Engineer: How does a nanobody grip a helical surface where exposed leucines and isoleucines lie beside acidic side chains? The nonpolar groups favor burial, while the charged ones need water or a polar partner. The target is a DUF1878 family protein from Halobacillus.

Target sequence: MEREDSYKDLHFQVHLLLNVKEMKHYPFTQMVIKHGLTEAEYLETIRLFEELEHTYEQDQEDGLIDHSPLLIHFAGMLCYKMPVEATIMAMYEENIHPSLTDRLLKLIRI

Starting nanobody: QVQLQESGGGLVQAGGSLRLSCAASERFLHIEVVGWFRQGPGKEREFAAAITISSGSTYYADSVKGRFTISRDNDKNTVYLQMNSLKPDDTAVYYCAALEIRRYPLTGRTEENLYWGQGTQVTVSS

Modelled complex:
Amino acid sequence: MEREDSYKDLHFQVHLLLNVKEMKHYPFTQMVIKHGLTEAEYLETIRLFEELEHTYEQDQEDGLIDHSPLLIHFAGMLCYKMPVEATIMAMYEENIHPSLTDRLLKLIRI
Amino acid sequence: QVQLQESGGGLVQAGGSLRLSCAASERFLHIEVVGWFRQGPGKEREFAAAITISSGSTYYADSVKGRFTISRDNDKNTVYLQMNSLKPDDTAVYYCAALEIRRYPLTGRTEENLYWGQGTQVTVSS
């Protein structure tokens, strides 16, 4: 009873914050909240992007042209709560790993 | 809908080799990339290797570079993972995955579908 009411109040308060104009600049953060990621799922997502950025940089230094395999690495490791393209777009718009996310978007959209 | 079947797992001594296969139920239409993932006992799933179906370009996790080789046979709708110099740490269930991308030019919309096999056990004894 009280726990359910506290959850509903907290959920409402979070949604008020999501509607503040400043949050429009944080689409990935909003997505994490809207999709209900746990802290562990969030940190796993951040680590995944860090790993992929490192790999992308190494592949570029090695002269690799086809970066399509990065996409299945991302898609296969991404938290099931997060849609693949929408997550990449949100990260790009929030300027998180912008070089990597730009590449991944171009691979999806060709 | 693509169905994937892994095979080739088993028990092998450290330093040994195994070849895994991932056979698709139909041609790799709209399948851009096929990859191998693995999950060891008490560990999180991790990426191992991937191959682009059209180009044959390959990609490997650092933990398997130089020991594993991914390849494809498009005529047989099959992707292979040759695993050499196996270590006990390579013990895992190995999963094949296929990434389908359908593009709708009129709307600019895309659909991404990831298909998984059921997995094949690899056990490397010391």

Analyst: Numbering is sequential along each chain, with no antibody scheme. The structures are computed, and every gain or loss in binding is a prediction rather than a measurement. Initially, binder framework residues Phe37, Phe47 and Trp116 cover the target helix from Ile72 to Met77. CDR2 lies near target Asp66 and Pro69, and CDR3 reaches the target's C-terminus.

Engineer: Take Gly35Asn + Arg103Gln in the binder. Gly35 grazes target Ile72, while Arg103 hydrogen-bonds to the backbone of target Leu107 and Ile108 and rests against Ile110.

Analyst: Predicted binding is sharply reduced, and no reliable pose emerges. Asparagine may crowd the helix, or glutamine may fall short of the backbone, but the pair cannot be separated.

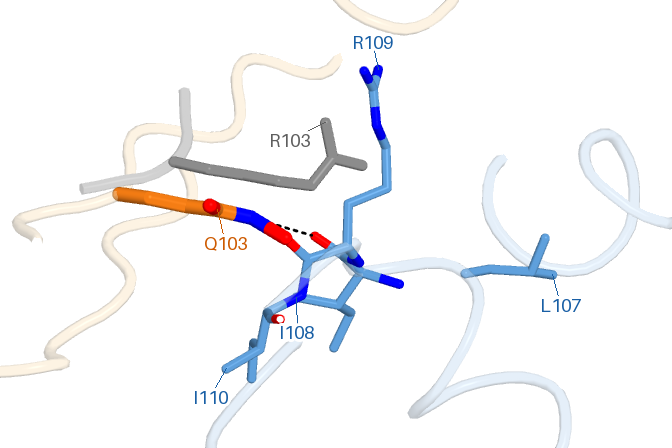
Arg103Gln beside target Leu107, Ile108, Arg109 and Ile110, with the old side chain gray, the new one orange and target residues blue. Each close-up shows one of several predicted models, with close polar atoms joined by dashes; the description keeps to bonds found in a majority of the models.

Engineer: What about Val33Ile + Thr52Asn? In CDR1, Val33 touches target Ser68 and Ile72. In CDR2, Thr52 hydrogen-bonds to target Asp66.

Analyst: Computed binding goes up, making this the running best. Ile33 adds target Pro69 and Leu71 to its contacts, and Asn52 bonds to target Ser68 instead. The extra carbon plausibly covers more nonpolar surface, though either change could be responsible.

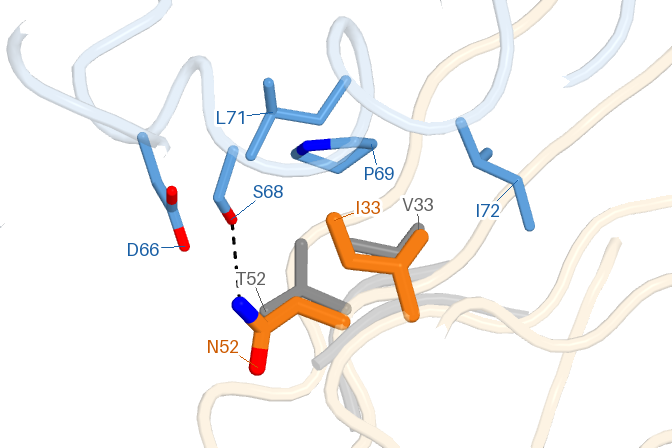
Val33Ile + Thr52Asn with target Asp66, Ser68, Pro69, Leu71 and Ile72.

Engineer: And Ile33Val + Gly35Gln? Ile33 now lies against target Ser68, Pro69, Leu71 and Ile72, which Gly35 only brushes.

Analyst: This is a far poorer predicted binder, with no dependable placement. The starting design docks with Val33, so suspicion falls on glutamine, which may not fit beside the helix.

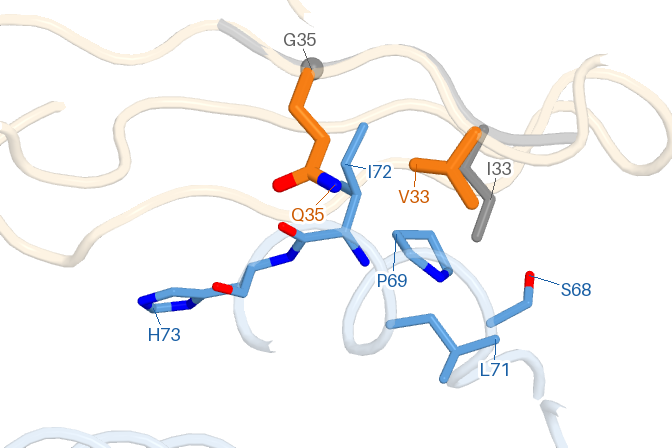
Ile33Val + Gly35Gln laid onto the earlier design's pose, with target Ser68, Pro69, Leu71, Ile72 and His73.

Engineer: Consider Tyr59Trp + Ala97Tyr. Binder Tyr59, in CDR2, contacts target Thr55, Pro69 and Leu70 and hydrogen-bonds to His73. Ala97, at the base of CDR3, skims target Ile72.

Analyst: The pair is computed to be strongly unfavorable, and the pose is uncertain. Both changes add bulk, so crowding is plausible, but no contacts show where.

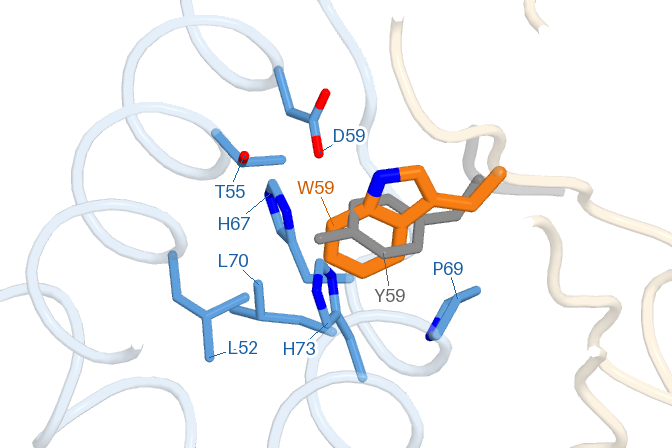
Tyr59Trp among target Thr55, Asp59, Pro69, Leu70 and His73.

Engineer: How does Thr110Arg fare? Binder Thr110, in CDR3, hydrogen-bonds to target Glu85.

Analyst: Predicted binding is reduced. Arginine could in principle pair with that glutamate, but it lies against target Ile108 and Arg109 instead. Binder Arg103 also loses its bond to the Leu107 backbone. A long side chain here may disturb how the loop sits.

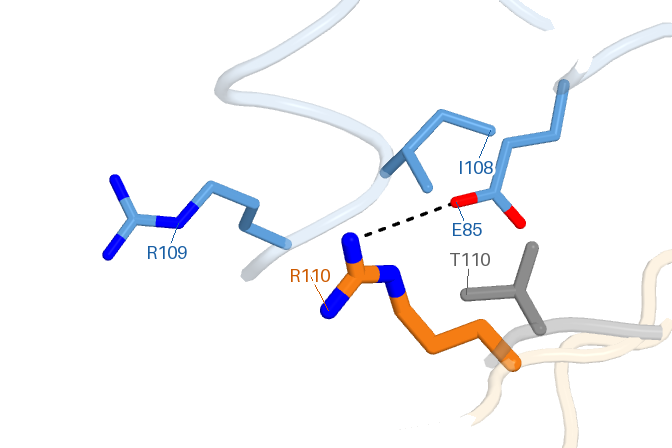
Thr110Arg near target Glu85, Ile108 and Arg109.

Engineer: Then Ile101Tyr + Arg103Thr, both in CDR3? Ile101 has only marginal contact with target Leu71 and Ile108, and Arg103 holds the target's C-terminal backbone.

Analyst: Computed binding goes down. Tyr101 meets target Leu71 and bonds to the Leu107 backbone, but Thr103 makes no lasting contact, and binder Thr110 loses its bond to target Glu85. The tyrosine's gains apparently do not cover those losses.

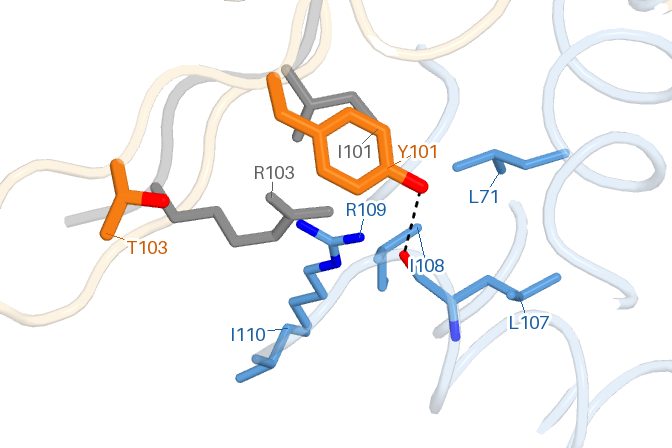
Ile101Tyr + Arg103Thr with target Leu71, Leu107, Ile108, Arg109 and Ile110.

Engineer: What does Tyr59Asn do? It replaces the ring that spans target Thr55, Pro69, Leu70 and His73.

Analyst: Predicted binding is improved, and this becomes the running best. Binder Asn59 still touches target Pro69 and now hydrogen-bonds to target Asp59, although binder Ile33 loses contact with Pro69. A small amide donating to a carboxylate seems to suit this spot better than a broad ring.

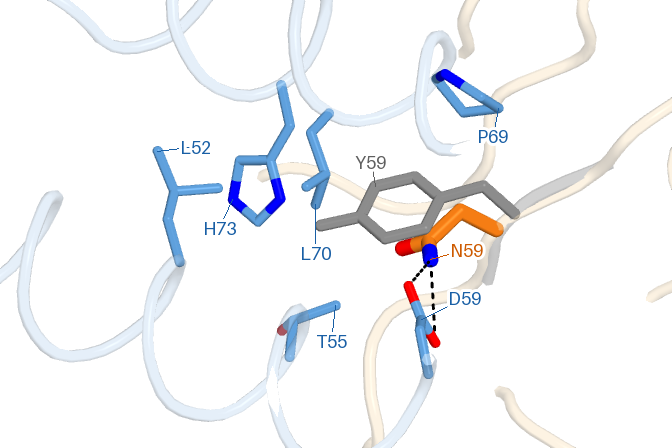
Tyr59Asn with target Thr55, Asp59, Pro69, Leu70 and His73.

Engineer: Suppose we have Leu99Ile + Arg103Ile. Leu99, in CDR3, sits against target Leu71, Ile72 and Ala75. Arg103 has its backbone bonds and touches target Arg109 and Ile110.

Analyst: Computed binding goes down steeply. Ile99 misses Ala75, Ile103 keeps only target Ile110, and binder Leu114 loses target Ile72. An isoleucine side chain cannot donate hydrogen bonds, and its earlier branching may also fit poorly at 99.

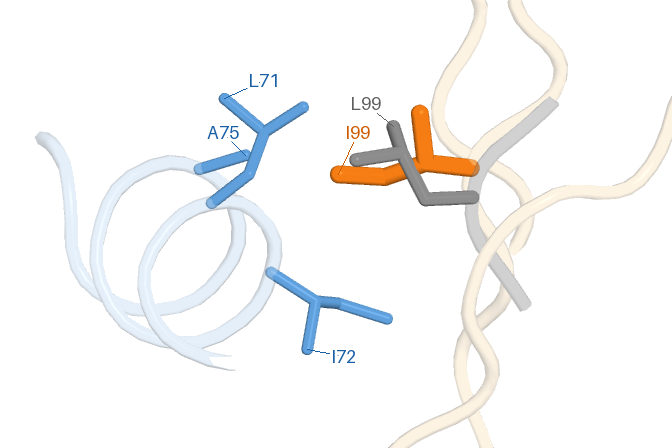
Leu99Ile against target Leu71, Ile72 and Ala75.

Engineer: How about Ile33Val + Glu112Val? Ile33 covers target Ser68, Leu71 and Ile72. Glu112, in CDR3, touches target Ile108 and sits near the like charge of target Glu85.

Analyst: The result is a much poorer predicted binder, in a shifted pose. Val33 retains only Ile72, Val112 has no persistent partner, and binder Arg103 loses its bond to the Ile108 backbone. Removing the repulsion is not enough here, perhaps because both valines are too short.

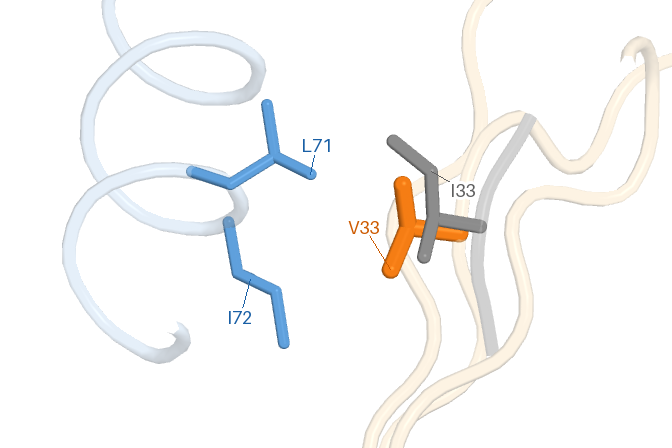
Ile33Val with target Leu71 and Ile72, the old binder laid onto the new pose.

Engineer: And Leu114Trp alone? This CDR3 leucine rests on target Ile72 and Ala75.

Analyst: It is computed to be highly unfavorable. Trp114 keeps those contacts and adds target Gly76, while binder Phe47 gains target Met77. However, binder Leu99 loses Ala75 and binder Trp116 loses Gly76. The large ring appears to displace its neighbors from the helix.

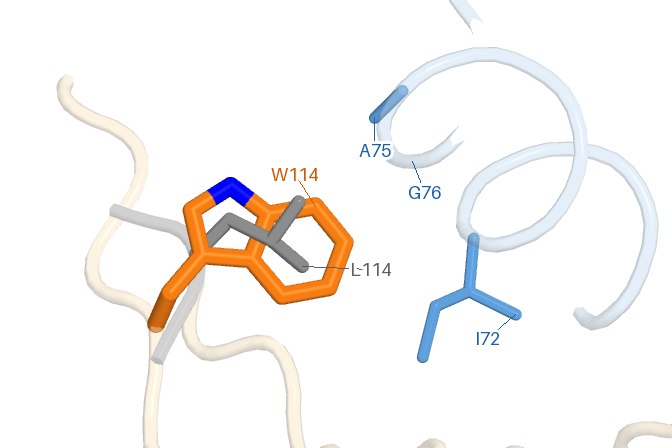
Leu114Trp over target Ile72, Ala75 and Gly76.

Engineer: What happens with Ile31Gly + Glu112Leu? Ile31, in CDR1, has no regular target contact. Glu112 still lies against target Ile108, near Glu85.

Analyst: This is a better predicted binder and takes over as the running best. Leu112 contacts target Val84 and Ile108. Binder Ile101 settles against target Leu71, and binder Thr110 touches Ile108 and bonds to its backbone. Leucine likely removes the repulsion while reaching nonpolar surface that valine misses. Gly31 makes no steady contact, but an indirect contribution remains possible.

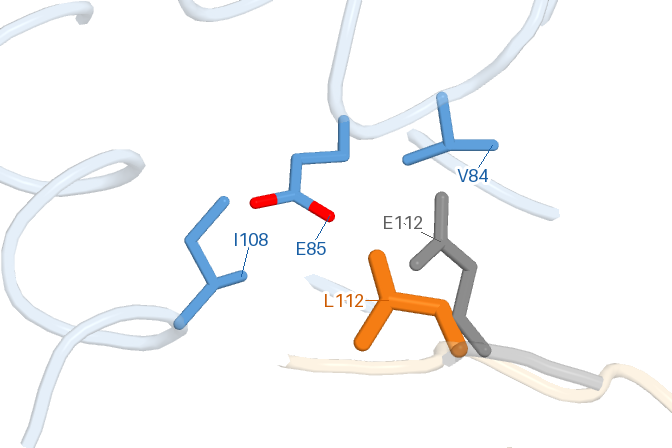
Glu112Leu with target Val84, Glu85 and Ile108.

Engineer: Consider Ile33Phe + Thr110Trp. Ile33 meets target Ser68, Leu71 and Ile72, and binder Thr110 holds the backbone of target Ile108.

Analyst: Predicted binding is reduced. Phe33 reaches no new partners. Trp110 spreads over target Met89, Ile108 and Arg109 without the backbone bond, and binder Leu114 loses target Ile72. As with arginine, bulk at 110 may unsettle CDR3, though phenylalanine could share the blame.

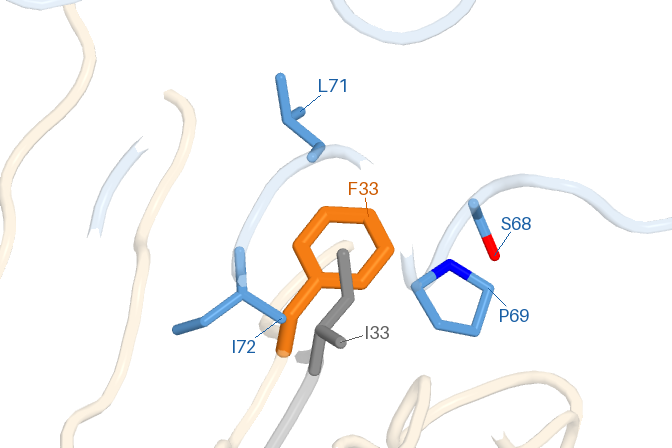
Ile33Phe with target Ser68, Pro69, Leu71 and Ile72.

Engineer: What if the starting residues return, through Ile33Val + Asn59Tyr? Ile33 has those same partners, and Asn59 bonds to target Asp59 and touches Pro69.

Analyst: Computed binding goes down. Val33 trades target Leu71 for Pro69. Tyr59 regains its broad contacts and its bond to target His73, but gives up Asp59. Binder Ser57 loses Pro69 and moves its bond from the backbone of target Asp66 to the side chain. This agrees with the earlier preference for asparagine.

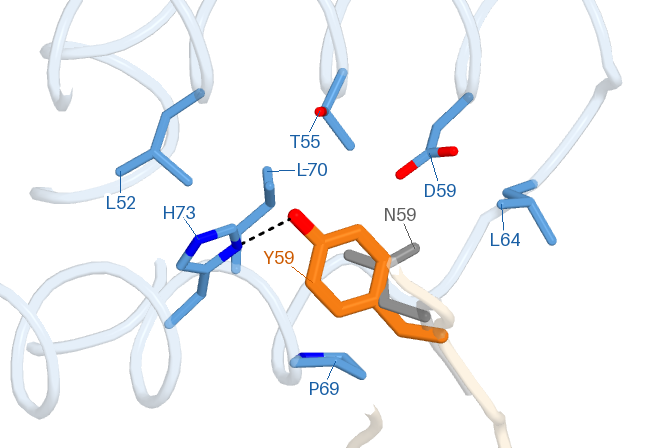
Asn59Tyr with target Thr55, Asp59, Pro69, Leu70 and His73.

Engineer: And Gly35Phe + Thr58Val? Gly35 just reaches target Ile72, and Thr58, in CDR2, grazes target Leu64 and Pro69.

Analyst: Predicted binding is greatly reduced, with no trustworthy pose. Every design replacing Gly35, whether with a polar or nonpolar residue, ends this way. That suggests a lack of room, although each carries another change too.

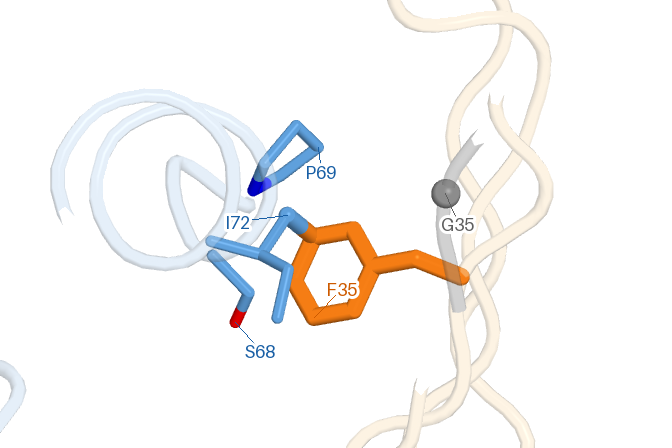
Gly35Phe near target Ser68, Pro69 and Ile72.

Engineer: How does Asn52Leu + Thr58Lys compare? Asn52 hydrogen-bonds to target Ser68, while Thr58 lightly touches Leu64 and Pro69.

Analyst: The pair is computed to be unfavorable. Leu52 touches Ser68 without bonding, and Lys58 only brushes Pro69. Binder Leu112 gains target Leu71, but Ser57 again loses Pro69 and the Asp66 backbone. Depriving the serine hydroxyl of its partner is one likely cost.

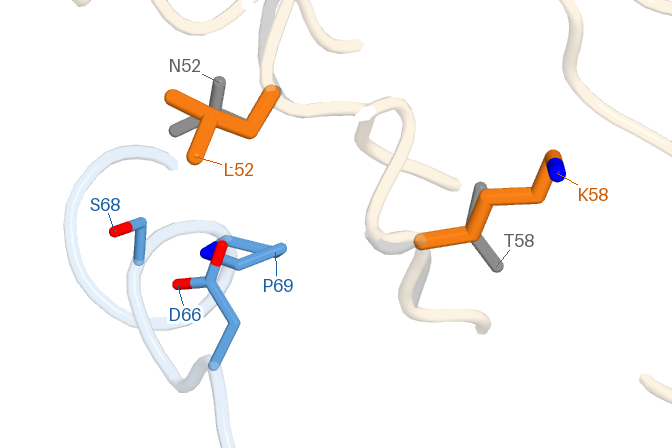
Asn52Leu + Thr58Lys with target Asp66, Ser68 and Pro69.

Engineer: What of Ser57Trp? This CDR2 serine bonds to the backbone of target Asp66 and sits against Asp66 and Pro69.

Analyst: It gives a poorer predicted binder. Trp57 lies along target Leu64, Ile65 and Asp66, giving up both the bond and Pro69. A small hydroxyl probably serves this loop better than added surface.

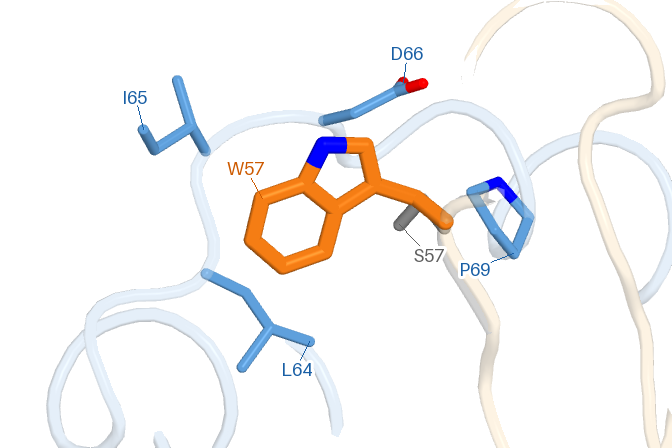
Ser57Trp beside target Leu64, Ile65, Asp66 and Pro69.

Engineer: And Ala50Met + Ser55Asn, also in CDR2? Ala50 touches target Pro69, and Ser55 hydrogen-bonds to target Asp66.

Analyst: Computed binding goes down sharply. Met50 adds target Ile72, but Asn55 scarcely reaches Asp66. Binder Ser57 bonds to the Asp66 side chain instead of its backbone and loses its packing against Asp66 and Pro69. Either larger residue could be pushing CDR2 away.

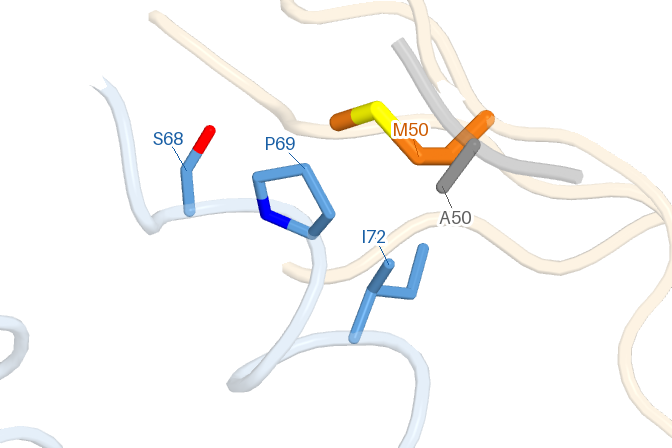
Ala50Met with target Ser68, Pro69 and Ile72.

Engineer: Which design is best overall?

Analyst: The one carrying Ile31Gly + Val33Ile + Thr52Asn + Tyr59Asn + Glu112Leu. It is a far better predicted binder than the start, with a confidently modelled interface.

Final nanobody: QVQLQESGGGLVQAGGSLRLSCAASERFLHGEIVGWFRQGPGKEREFAAAINISSGSTNYADSVKGRFTISRDNDKNTVYLQMNSLKPDDTAVYYCAALEIRRYPLTGRTELNLYWGQGTQVTVSS

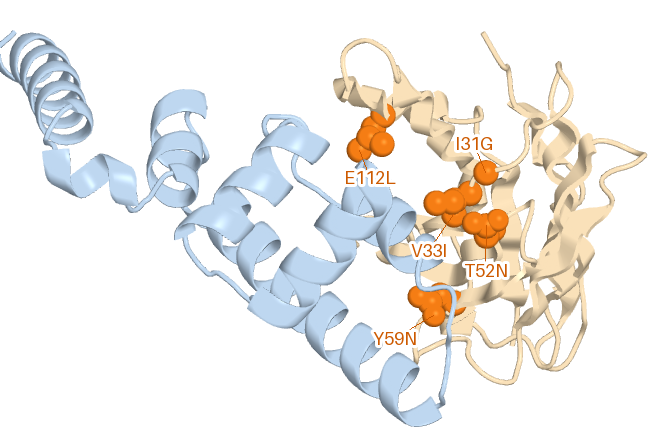
The whole final complex, with the target pale blue, the binder pale orange and side chains that differ from the start as orange spheres.

Engineer: So what does this target want from a binder?

Analyst: The predictions favor medium-sized aliphatic residues around target Leu71, Ile72 and Ala75: binder Ile33, Leu99, Ile101 and Leu114. Framework Phe37, Phe47 and Trp116 cover the adjoining helix, and binder Arg45 bonds to the backbone of target Gly76, though none of these is varied.

In CDR2, they favor small polar groups: binder Ser55 and Ser57 at target Asp66, Asn52 at target Ser68, and Asn59 at target Asp59. Toward the target's C-terminus, they favor binder Arg103 and Thr110 for backbone hydrogen bonds, and leucine at 112, against target Val84 and Ile108, over an acid near Glu85.

They disfavor tryptophan at binder 57 or 114 and arginine at 110. On evidence from paired changes, they also disfavor replacing Gly35 or Arg103, or enlarging Ala50 and Ser55 together. Extra contact from a large residue tends not to improve predicted binding when it costs a hydrogen bond or displaces a neighbor.